# Tuning a nanobody against a BolA family protein

The target is a BolA family transcriptional regulator from Pseudomonadota.

Target sequence: MTSTLDLIREKLAVLEPEHISLEDDSAAHAGHAGAREGGHYQLTIVSAAFTGLNRVARHRLVYQTLGELMQTRIHALAIQALSPDEL

Starting nanobody, numbered sequentially along the chain: QVQLVESGGGLVQAGGSLRLSCAASGSIPSINLKGWYRQAPGKERELVAAIDDLGNIKYADSVKGRFTISRDNAKNTVYLQMNSLKPEDTAVYYCNFERLIFRPGKDVTDDYWGKGTPVTVSS

Predicted structure:
Amino acid sequence: MTSTLDLIREKLAVLEPEHISLEDDSAAHAGHAGAREGGHYQLTIVSAAFTGLNRVARHRLVYQTLGELMQTRIHALAIQALSPDEL
Amino acid sequence: QVQLVESGGGLVQAGGSLRLSCAASGSIPSINLKGWYRQAPGKERELVAAIDDLGNIKYADSVKGRFTISRDNAKNTVYLQMNSLKPEDTAVYYCNFERLIFRPGKDVTDDYWGKGTPVTVSS
């Protein structure tokens, strides 16, 4: 059985990241009445693919790369997308 | 439980300088924006300066050329160098860290605030 984190890492590999940090943050929201959504993730990704892109374009690229996972498995995603020269 | 801690405030004469620092007591992942706000007695809190994770910087018009924001990513710290201080700069200065959370349909903001550090500029 392939975890959602594994699926996300697999999809993001096409961006050839130099660094990726991905955490499941769903447990932090489990106690609220509306927090049964699940699928809360925190992503930091460093890739040359982001070079020259503004924030909106970077987030669109991540969204497009994740594809249907954004619709089926991911309910909320905190994204930090950086180029290598921005470290 | 993560807290933001400001330091470097105090009393200074007009024309003087202060350097504010803000550090997180622990790790806050995926921070997109760090900034300084201030609130003078009887006024609303206003943005002073902000720096995002891409290196873009914005200043309030009233501080341009006098204040400089900077950061140290390794220490997860943001700074405000305040030069040529005026009595109008008297306020409590607050540090703010912000991250964007992307959801289908609508993005939301998650904010962290310090407790503030007072700055008094005497004439």
């Amino acid at each position: 059985m392939t975890s959602t984190l594994d699926l996300i890492r697999e999809k993001l590999a096409v961006l050839e990241p130099e660094h990726i940090s991905l955490e499941d943050d769903s447990a932090a929201h489990a106690g609220h009445a509306g927090a049964r959504e699940g699928g809360h993730y925190q992503l930091t990704i460093v890739s040359a693919a982001f070079t020259g892109l503004n924030r909106v374009a970077r987030h669109r690229l991540v969204y497009q790369t994740l594809g249907e996972l954004m619709q089926t498995r991911i309910h909320a995603l905190a994204i930090q997308a950086l180029s290598p020269d921005e470290l | 439980q993560v807290q933001l801690v400001e330091s470097g405030g105090g009393l200074v004469q007009a024309g003087g300088s202060l350097r504010l620092s803000c550090a997180a007591s622990g790790s806050i992942p995926s921070i997109n924006l760090k900034g300084w706000y201030r609130q003078a007695p009887g006024k609303e809190r206003e943005l002073v300066a902000a720096i995002d994770d891409l290196g873009n910087i914005k200043y309030a018009d009233s501080v341009k050329g006098r204040f400089t924001i900077s950061r140290d990513n390794a220490k997860n710290t943001v700074y405000l160098q305040m030069n040529s201080l005026k009595p109008e700069d008297t306020a409590v200065y607050y540090c703010n860290f912000e991250r964007l959370i992307f959801r289908p349909g609508k993005d939301v903001t998650d904010d962290y605030w310090g407790k503030g550090t007072p700055v008094t500029v005497s004439s």

All structures and binding outcomes here come from computation, not measurement.

## Pro29Ile

Pro29, in the binder's CDR1 loop, rests against target Gln42. In silico, Pro29Ile should raise affinity for the target.

Isoleucine reaches target Ser21 and Glu23 as well, and its backbone hydrogen-bonds to Gln42. A larger side chain and a freer backbone probably fit these strands better. This mutant becomes the template, the best design so far, on which further mutations are made.

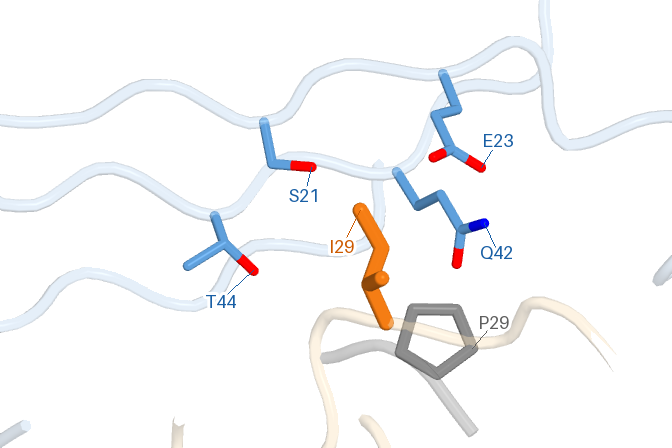
Pro29Ile beside target Ser21, Glu23, Gln42 and Thr44, with the old side chain gray, the new one orange and target residues blue. These views use one predicted model apiece and draw its polar contacts as dashes; the description keeps to bonds found in a majority of the models.

## Leu100Ser

Leu100 in CDR3 only grazes target Arg55, His59 and the Leu77–Ile79 strand. The mutant's predicted affinity is seemingly about the same as the template's.

Serine stays loosely against that strand, suggesting that leucine's bulk adds little here. The template keeps Leu100.

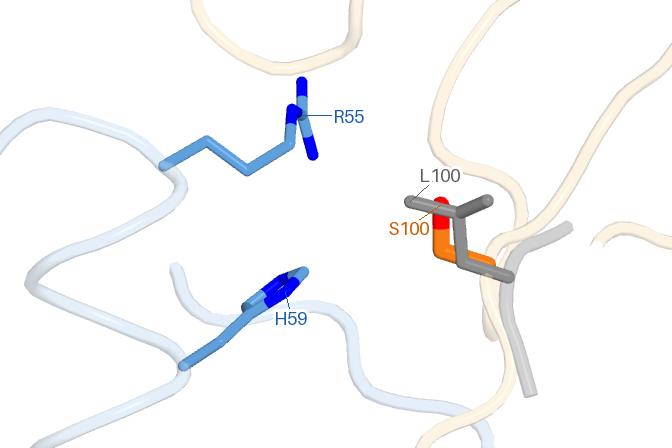
Leu100Ser near target Arg55 and His59.

## Asp110Ser

Asp110 in CDR3 makes glancing contact with target His29. By the model's reckoning, Asp110Ser is a weaker binder than the template.

Serine finds no steady partner, and binder Ile29 loses its backbone hydrogen bond to target Gln42. The negative charge may matter, though such faint contact hardly explains the result. Asp110 stays.

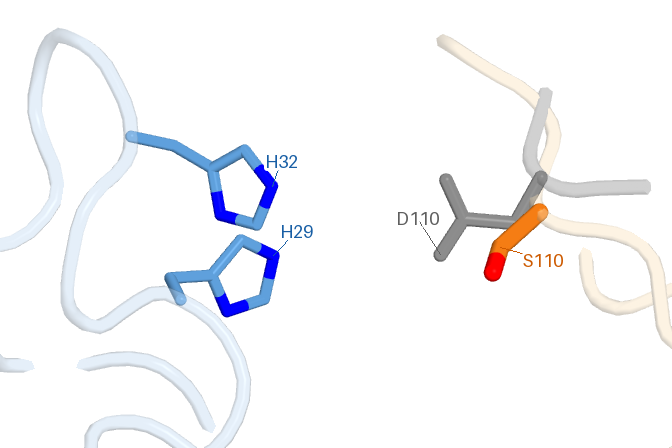
Asp110Ser with target His29 and His32.

## Ser30Ala

Ser30 in CDR1 hydrogen-bonds to the target's Thr44 and Leu43 backbone, and sits against Ala78. In comparison to the template, Ser30Ala shows a predicted gain in affinity.

Alanine still meets Ala78 and bonds to Thr44 through its backbone. Binder Ile29 picks up target Leu22 but loses its Gln42 hydrogen bond, and binder Arg99 loses its salt bridge to target Asp25. A small nonpolar group may suit this spot enough to offset those losses. Ala30 joins the template.

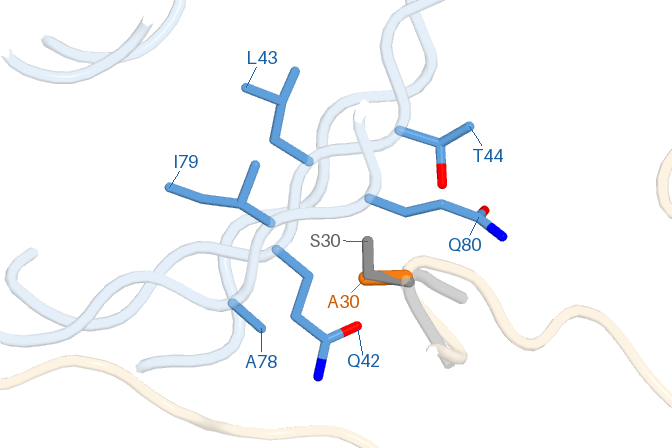
Ser30Ala among target Leu43, Thr44, Ala78 and Ile79.

## Ser27Arg/Phe102Leu

Ser27 in CDR1 hydrogen-bonds to target Glu23. Phe102 in CDR3 nestles against target His59, Tyr63 and Ile79, pairing its backbone with Leu77. The prediction: Ser27Arg/Phe102Leu leaves binding roughly as is.

Arginine forms a salt bridge with Glu23, while leucine keeps the backbone pairing and trades Tyr63 for side-chain contact with Leu77. Both may be even exchanges, or their effects may cancel. The template is unchanged.

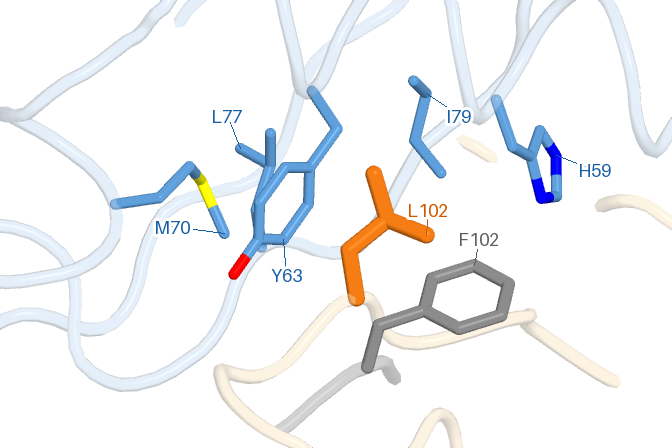
Phe102Leu among target His59, Tyr63, Leu77 and Ile79.

## Asn32Gly/Arg103Glu

Asn32 in CDR1 hydrogen-bonds to the backbone of target Ile79, and Arg103 in CDR3 leans on target Ala76. Carrying Asn32Gly/Arg103Glu, the binder is predicted to bind far worse than the template.

The model cannot place this mutant reliably. Glycine removes a hydrogen-bonding side chain and glutamate reverses a charge, so either could be responsible. Neither is kept.

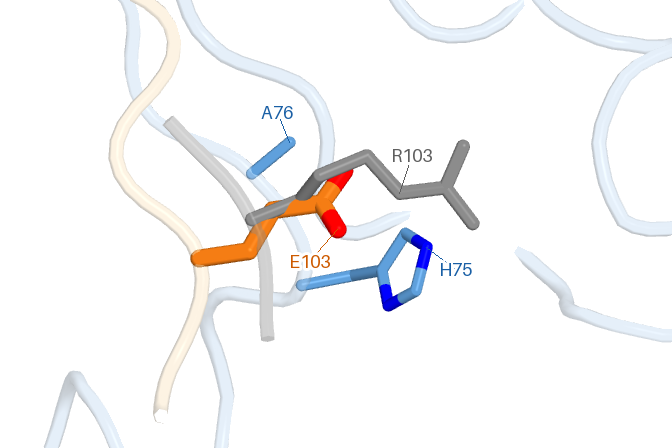
Arg103Glu beside target His75 and Ala76.

## Leu100Ser/Phe102Leu

Binder Leu100 skims the target's Leu77–Ile79 strand, while binder Phe102 lies against target His59, Tyr63 and Ile79. In silico, Leu100Ser/Phe102Leu should raise affinity.

Ser100 makes a backbone-to-backbone hydrogen bond with Ile79, and Leu102 keeps phenylalanine's partners while adding packing against Leu77. Binder Ala30 and Ile101 gain contact with target Ile79 and Ala78, respectively. Smaller side chains plausibly let CDR3 settle along the strand. Neither mutation brought a gain in its earlier setting, but the pair enters the template.

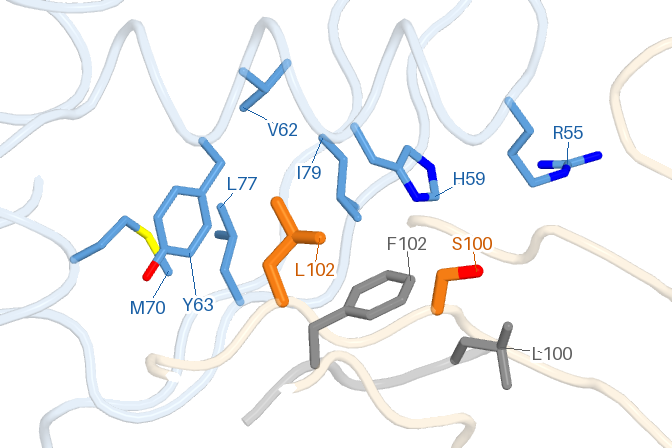
Leu100Ser/Phe102Leu with target His59, Tyr63, Leu77 and Ile79.

## Pro104Tyr

Pro104 in CDR3 brushes target Tyr63, Met70, Gln71, Ile74 and His75. Compared with the template's, this mutant's computed affinity is far lower.

Tyrosine lies against His75 and forms a backbone hydrogen bond with it, but binder Leu102 loses its packing against target Leu77. Proline's rigid ring may hold the loop in a shape worth more than the new contacts. Pro104 stays.

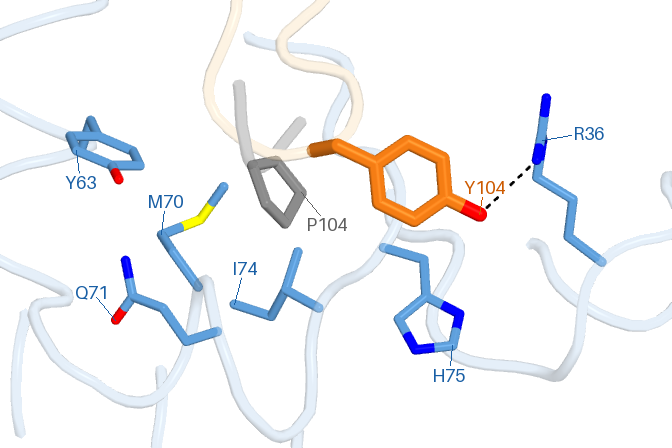
Pro104Tyr near target Tyr63, Met70, Ile74 and His75.

## Ala30Ser/Asn32Leu

In CDR1, Ala30 contacts target Thr44, Ala78 and Ile79, while Asn32 bonds to the Ile79 backbone. By the model's reckoning, Ala30Ser/Asn32Leu is a much weaker binder than the template.

No dependable binding pose emerges, and the pair is dropped. Serine undoes an earlier gain, and leucine's side chain cannot supply asparagine's hydrogen bond, so both may contribute.

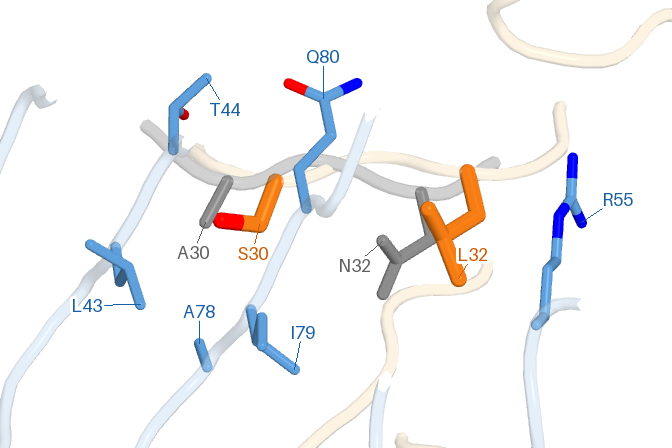
Ala30Ser/Asn32Leu with target Thr44, Arg55, Ala78 and Ile79.

## Pro104Asn

Binder Pro104, in light contact with target Tyr63, Met70, His75 and their neighbors, now becomes asparagine. In comparison to the template, the mutant shows a predicted loss of affinity.

Asparagine grazes only His75, and binder Leu102 loses packing against target His59 and Leu77. Two different replacements have now disturbed Leu102, supporting a loop-shaping role for proline, which is retained.

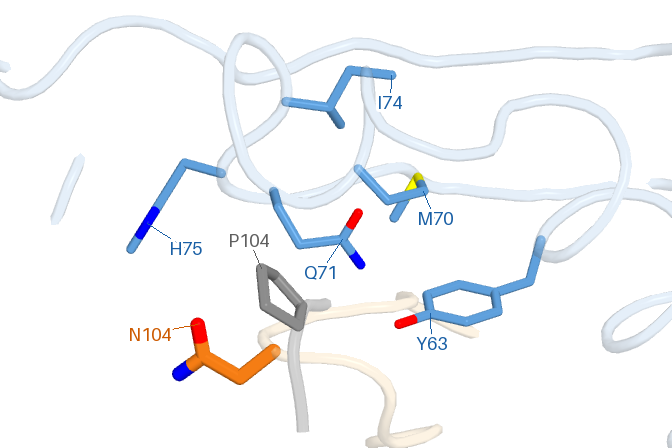
Pro104Asn near target Tyr63, Met70, Gln71 and His75.

## Ile29Phe/Ser100Leu

Binder Ile29 touches target Ser21 and Gln42, and binder Ser100 pairs its backbone with target Ile79. The prediction: Ile29Phe/Ser100Leu greatly weakens binding.

The binder shifts position. Phe29 meets target Gln42, Leu43, Ala78 and Gln80, while Leu100 gives up the Ile79 bond and lies against target Arg55, Val56 and His59. Binder Ile31 also loses its backbone bond to Gln80. The added bulk probably pushes the loops out of alignment with the strand. The template stands.

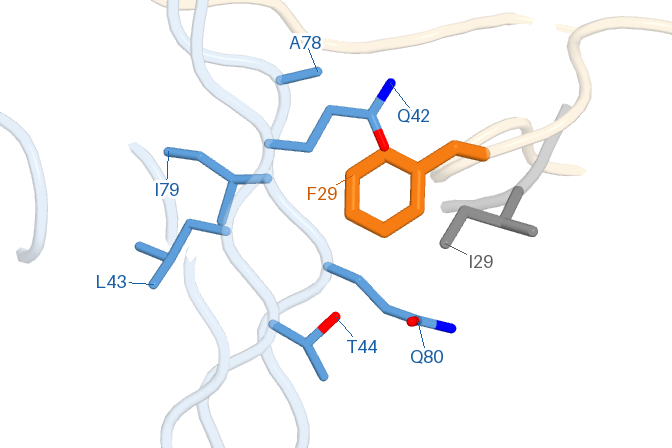
Ile29Phe with target Gln42, Leu43, Ala78 and Gln80, the old binder overlaid on the new pose.

## Ile28Thr/Gly105Tyr

Ile28 in CDR1 just reaches target Gln42, and Gly105 in CDR3 just reaches target Tyr63. Carrying Ile28Thr/Gly105Tyr, the binder is expected to bind far worse than the template.

Neither new residue holds a steady contact. Hydrogen bonds appear elsewhere, but binder Ile29 and Arg99 lose theirs to Gln42. One or both original residues may support loop shape, and both stay.

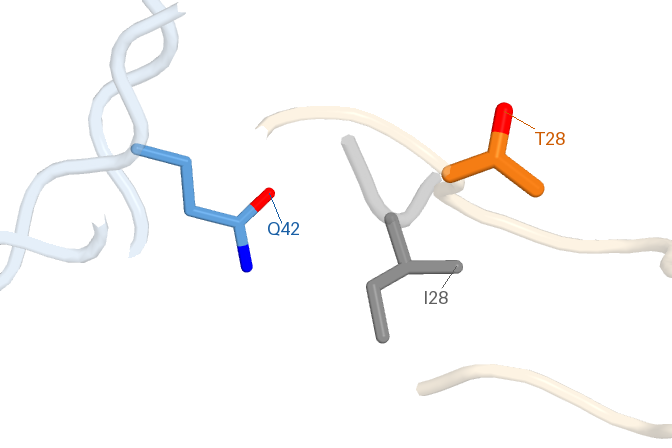
Ile28Thr beside target Gln42.

## Ser27Leu/Ala30His

In CDR1, Ser27 hydrogen-bonds to target Glu23 and Gln42, and Ala30 tucks against target Ala78 and Ile79. In silico, Ser27Leu/Ala30His should lower affinity sharply.

Histidine makes broad contact, including hydrogen bonds to target Leu43 and Thr44. However, Leu27 has no stable partner, and binder Ile29 loses its hold on target Ser21 and Gln42. Histidine may wedge the loop away, or losing serine's bonds may release it. Both mutations are discarded.

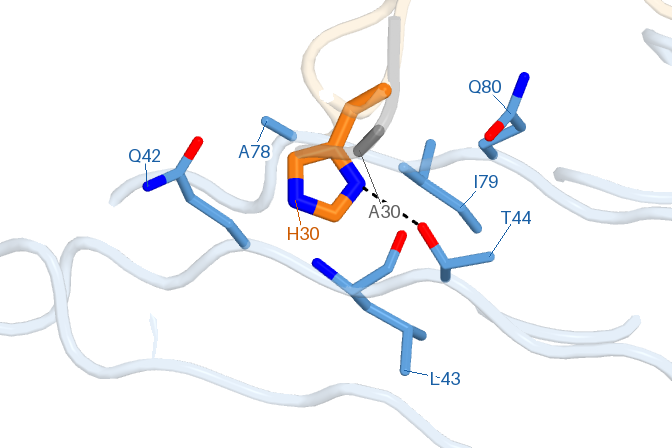
Ala30His among target Gln42, Leu43, Thr44, Ala78 and Gln80.

## Ile28His/Arg103Phe

Binder Ile28 lightly touches target Gln42, while binder Arg103 rests on target Ala76. This mutant's modelled affinity appears far lower than the template's.

Phenylalanine keeps the Ala76 contact. The backbones of binder His28 and Ala30 now bond to Gln42 in place of Ile29's, and binder Ser27 loses its bond to target Glu23. That rearrangement hints at trouble in CDR1, though neither mutation is isolated. Neither is adopted.

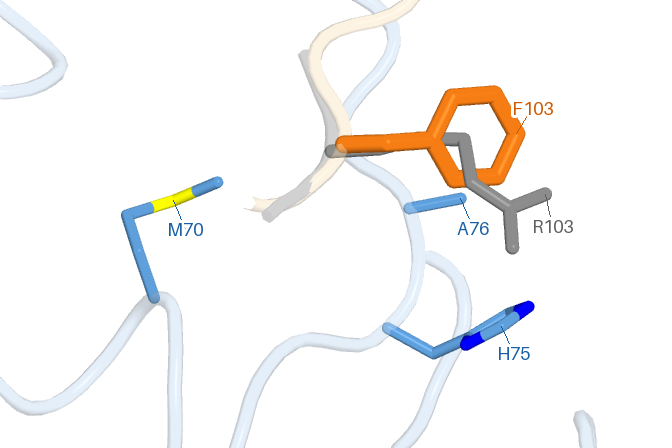
Arg103Phe with target Met70, His75 and Ala76.

## Arg103Leu

Here binder Arg103, which lies against target Ala76, changes alone. By the model's reckoning, Arg103Leu is about as good a binder as the template.

Leucine preserves that contact, and binder Gly105 gains a backbone hydrogen bond to target Tyr63. The positive charge seems dispensable, but the template keeps arginine.

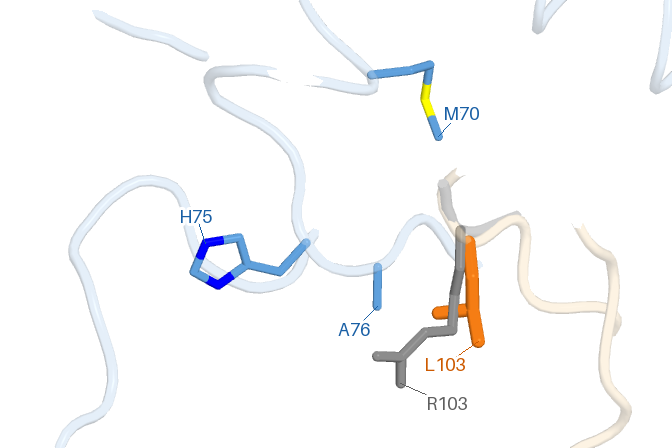
Arg103Leu with target Met70, His75 and Ala76.

## Asp53Ile

Asp53 in CDR2 forms a salt bridge with target Arg55, hydrogen-bonds to Gln80 and touches Leu82. In comparison to the template, Asp53Ile shows a large predicted loss of affinity.

Isoleucine lies against target Arg55 and Arg58 without balancing their charge. Binder Asp52 also loses its Arg55 salt bridge, and binder Asn32 its bond to target Ile79. Aspartate likely anchors a wider polar network, and it stays.

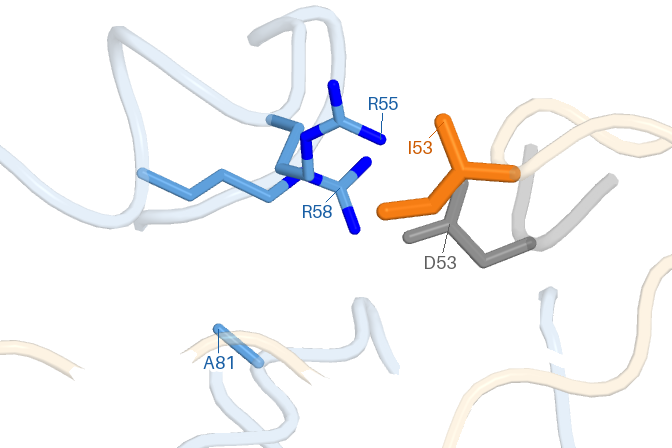
Asp53Ile with target Arg55, Arg58 and Ala81, the old binder overlaid on the new pose.

## Ile29Val/Arg103Val

Binder Ile29 spans target Ser21 and Gln42, and binder Arg103 meets target Ala76. The prediction: Ile29Val/Arg103Val weakens binding severely.

Val103 still touches Ala76, but Val29 loses Ser21 and the backbone bond to Gln42, and binder Ser27 loses its bond to target Glu23. Since position 103 tolerates leucine, the shorter side chain at 29 is the likelier cause, though it is not tested alone. The pair is set aside.

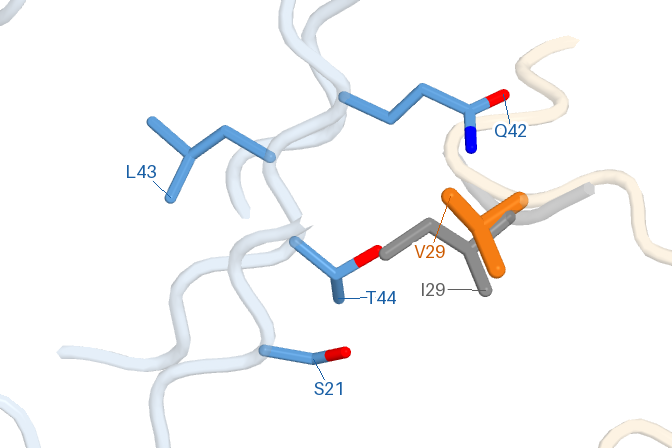
Ile29Val near target Ser21, Gln42, Leu43 and Thr44.

## Ile31Glu/Pro104Leu

Ile31 in CDR1 bonds through its backbone to target Gln80, and Pro104 in CDR3 skims the target around Met70 and His75. Carrying Ile31Glu/Pro104Leu, the binder is predicted to bind far worse than the template.

The modelled complex is too uncertain to read contacts from. Replacing this proline has been costly before, and a new charge at 31 may add to the damage. The template is unchanged.

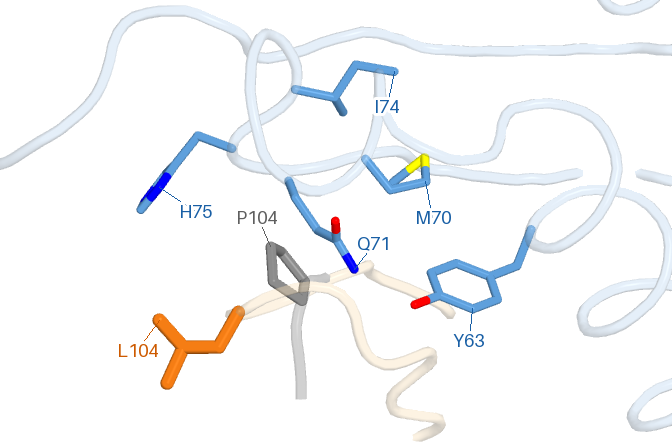
Pro104Leu near target Tyr63, Met70, Ile74 and His75.

## Leu54Phe/Asp110Glu

Leu54 in CDR2 sits loosely by target Arg55, Arg58, Leu82 and Glu86, while Asp110 in CDR3 has no steady contact in this template. In silico, Leu54Phe/Asp110Glu should raise affinity.

Phenylalanine presses against the residues leucine only grazed, plausibly because a flat aromatic ring suits both arginine and leucine neighbors. The longer glutamate hydrogen-bonds to target His29, despite approaching the like-charged target Asp25. Either mutation could drive the gain, and both are carried forward.

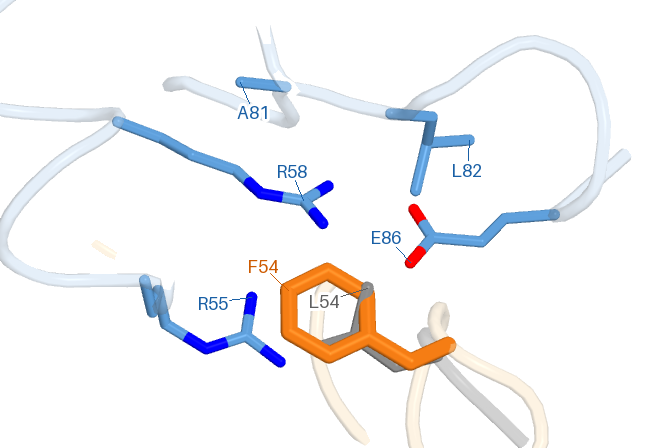
Leu54Phe among target Arg55, Arg58, Leu82 and Glu86.

## The resulting design

The best design overall is Pro29Ile/Ser30Ala/Leu54Phe/Leu100Ser/Phe102Leu/Asp110Glu. It is predicted to bind far better than the starting nanobody, and its interface is modelled with confidence.

Final sequence: QVQLVESGGGLVQAGGSLRLSCAASGSIIAINLKGWYRQAPGKERELVAAIDDFGNIKYADSVKGRFTISRDNAKNTVYLQMNSLKPEDTAVYYCNFERSILRPGKDVTEDYWGKGTPVTVSS

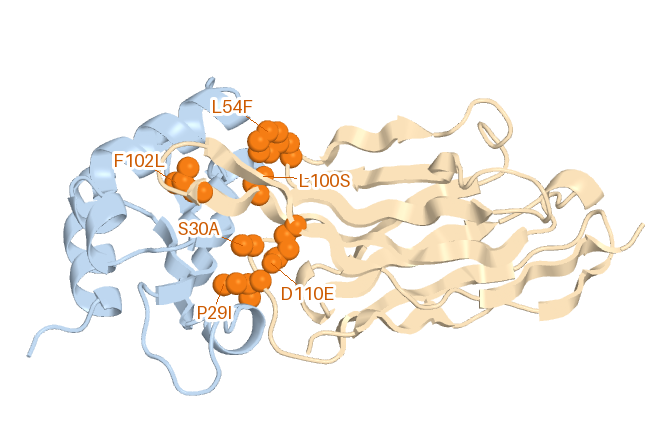
The whole final complex, with the target pale blue, the binder pale orange and side chains that differ from the start as orange spheres.

## What this target wants from a binder

The predictions favor a binder that lies closely along the target's Leu77–Gln80 strand. The backbones of binder residues 31, 100 and 102 hydrogen-bond to it, as does Asn32. Small Ser100 and aliphatic Leu102 are favored as a pair, with rigid Pro104 apparently holding their loop in place. Position 103 accepts arginine or leucine against target Ala76.

In CDR1, the model prefers isoleucine at 29, reaching across target Ser21, Glu23 and Gln42, and a small alanine at 30. In CDR2, it prefers acidic Asp53 facing target Arg55. Aromatic Phe54 beside the target's arginines is favored together with acidic Glu110 near target His29.

The predictions argue against replacing binder Pro104, making Asp53 hydrophobic or trading the acid at 110 for serine. Mutants that alter Ile28, Ile29 or Asn32, or enlarge Ala30, also fare badly, though each carries a second mutation. Extra contact alone is a poor guide: several bulky replacements gain contacts of their own while their neighbors lose theirs, and predicted binding falls.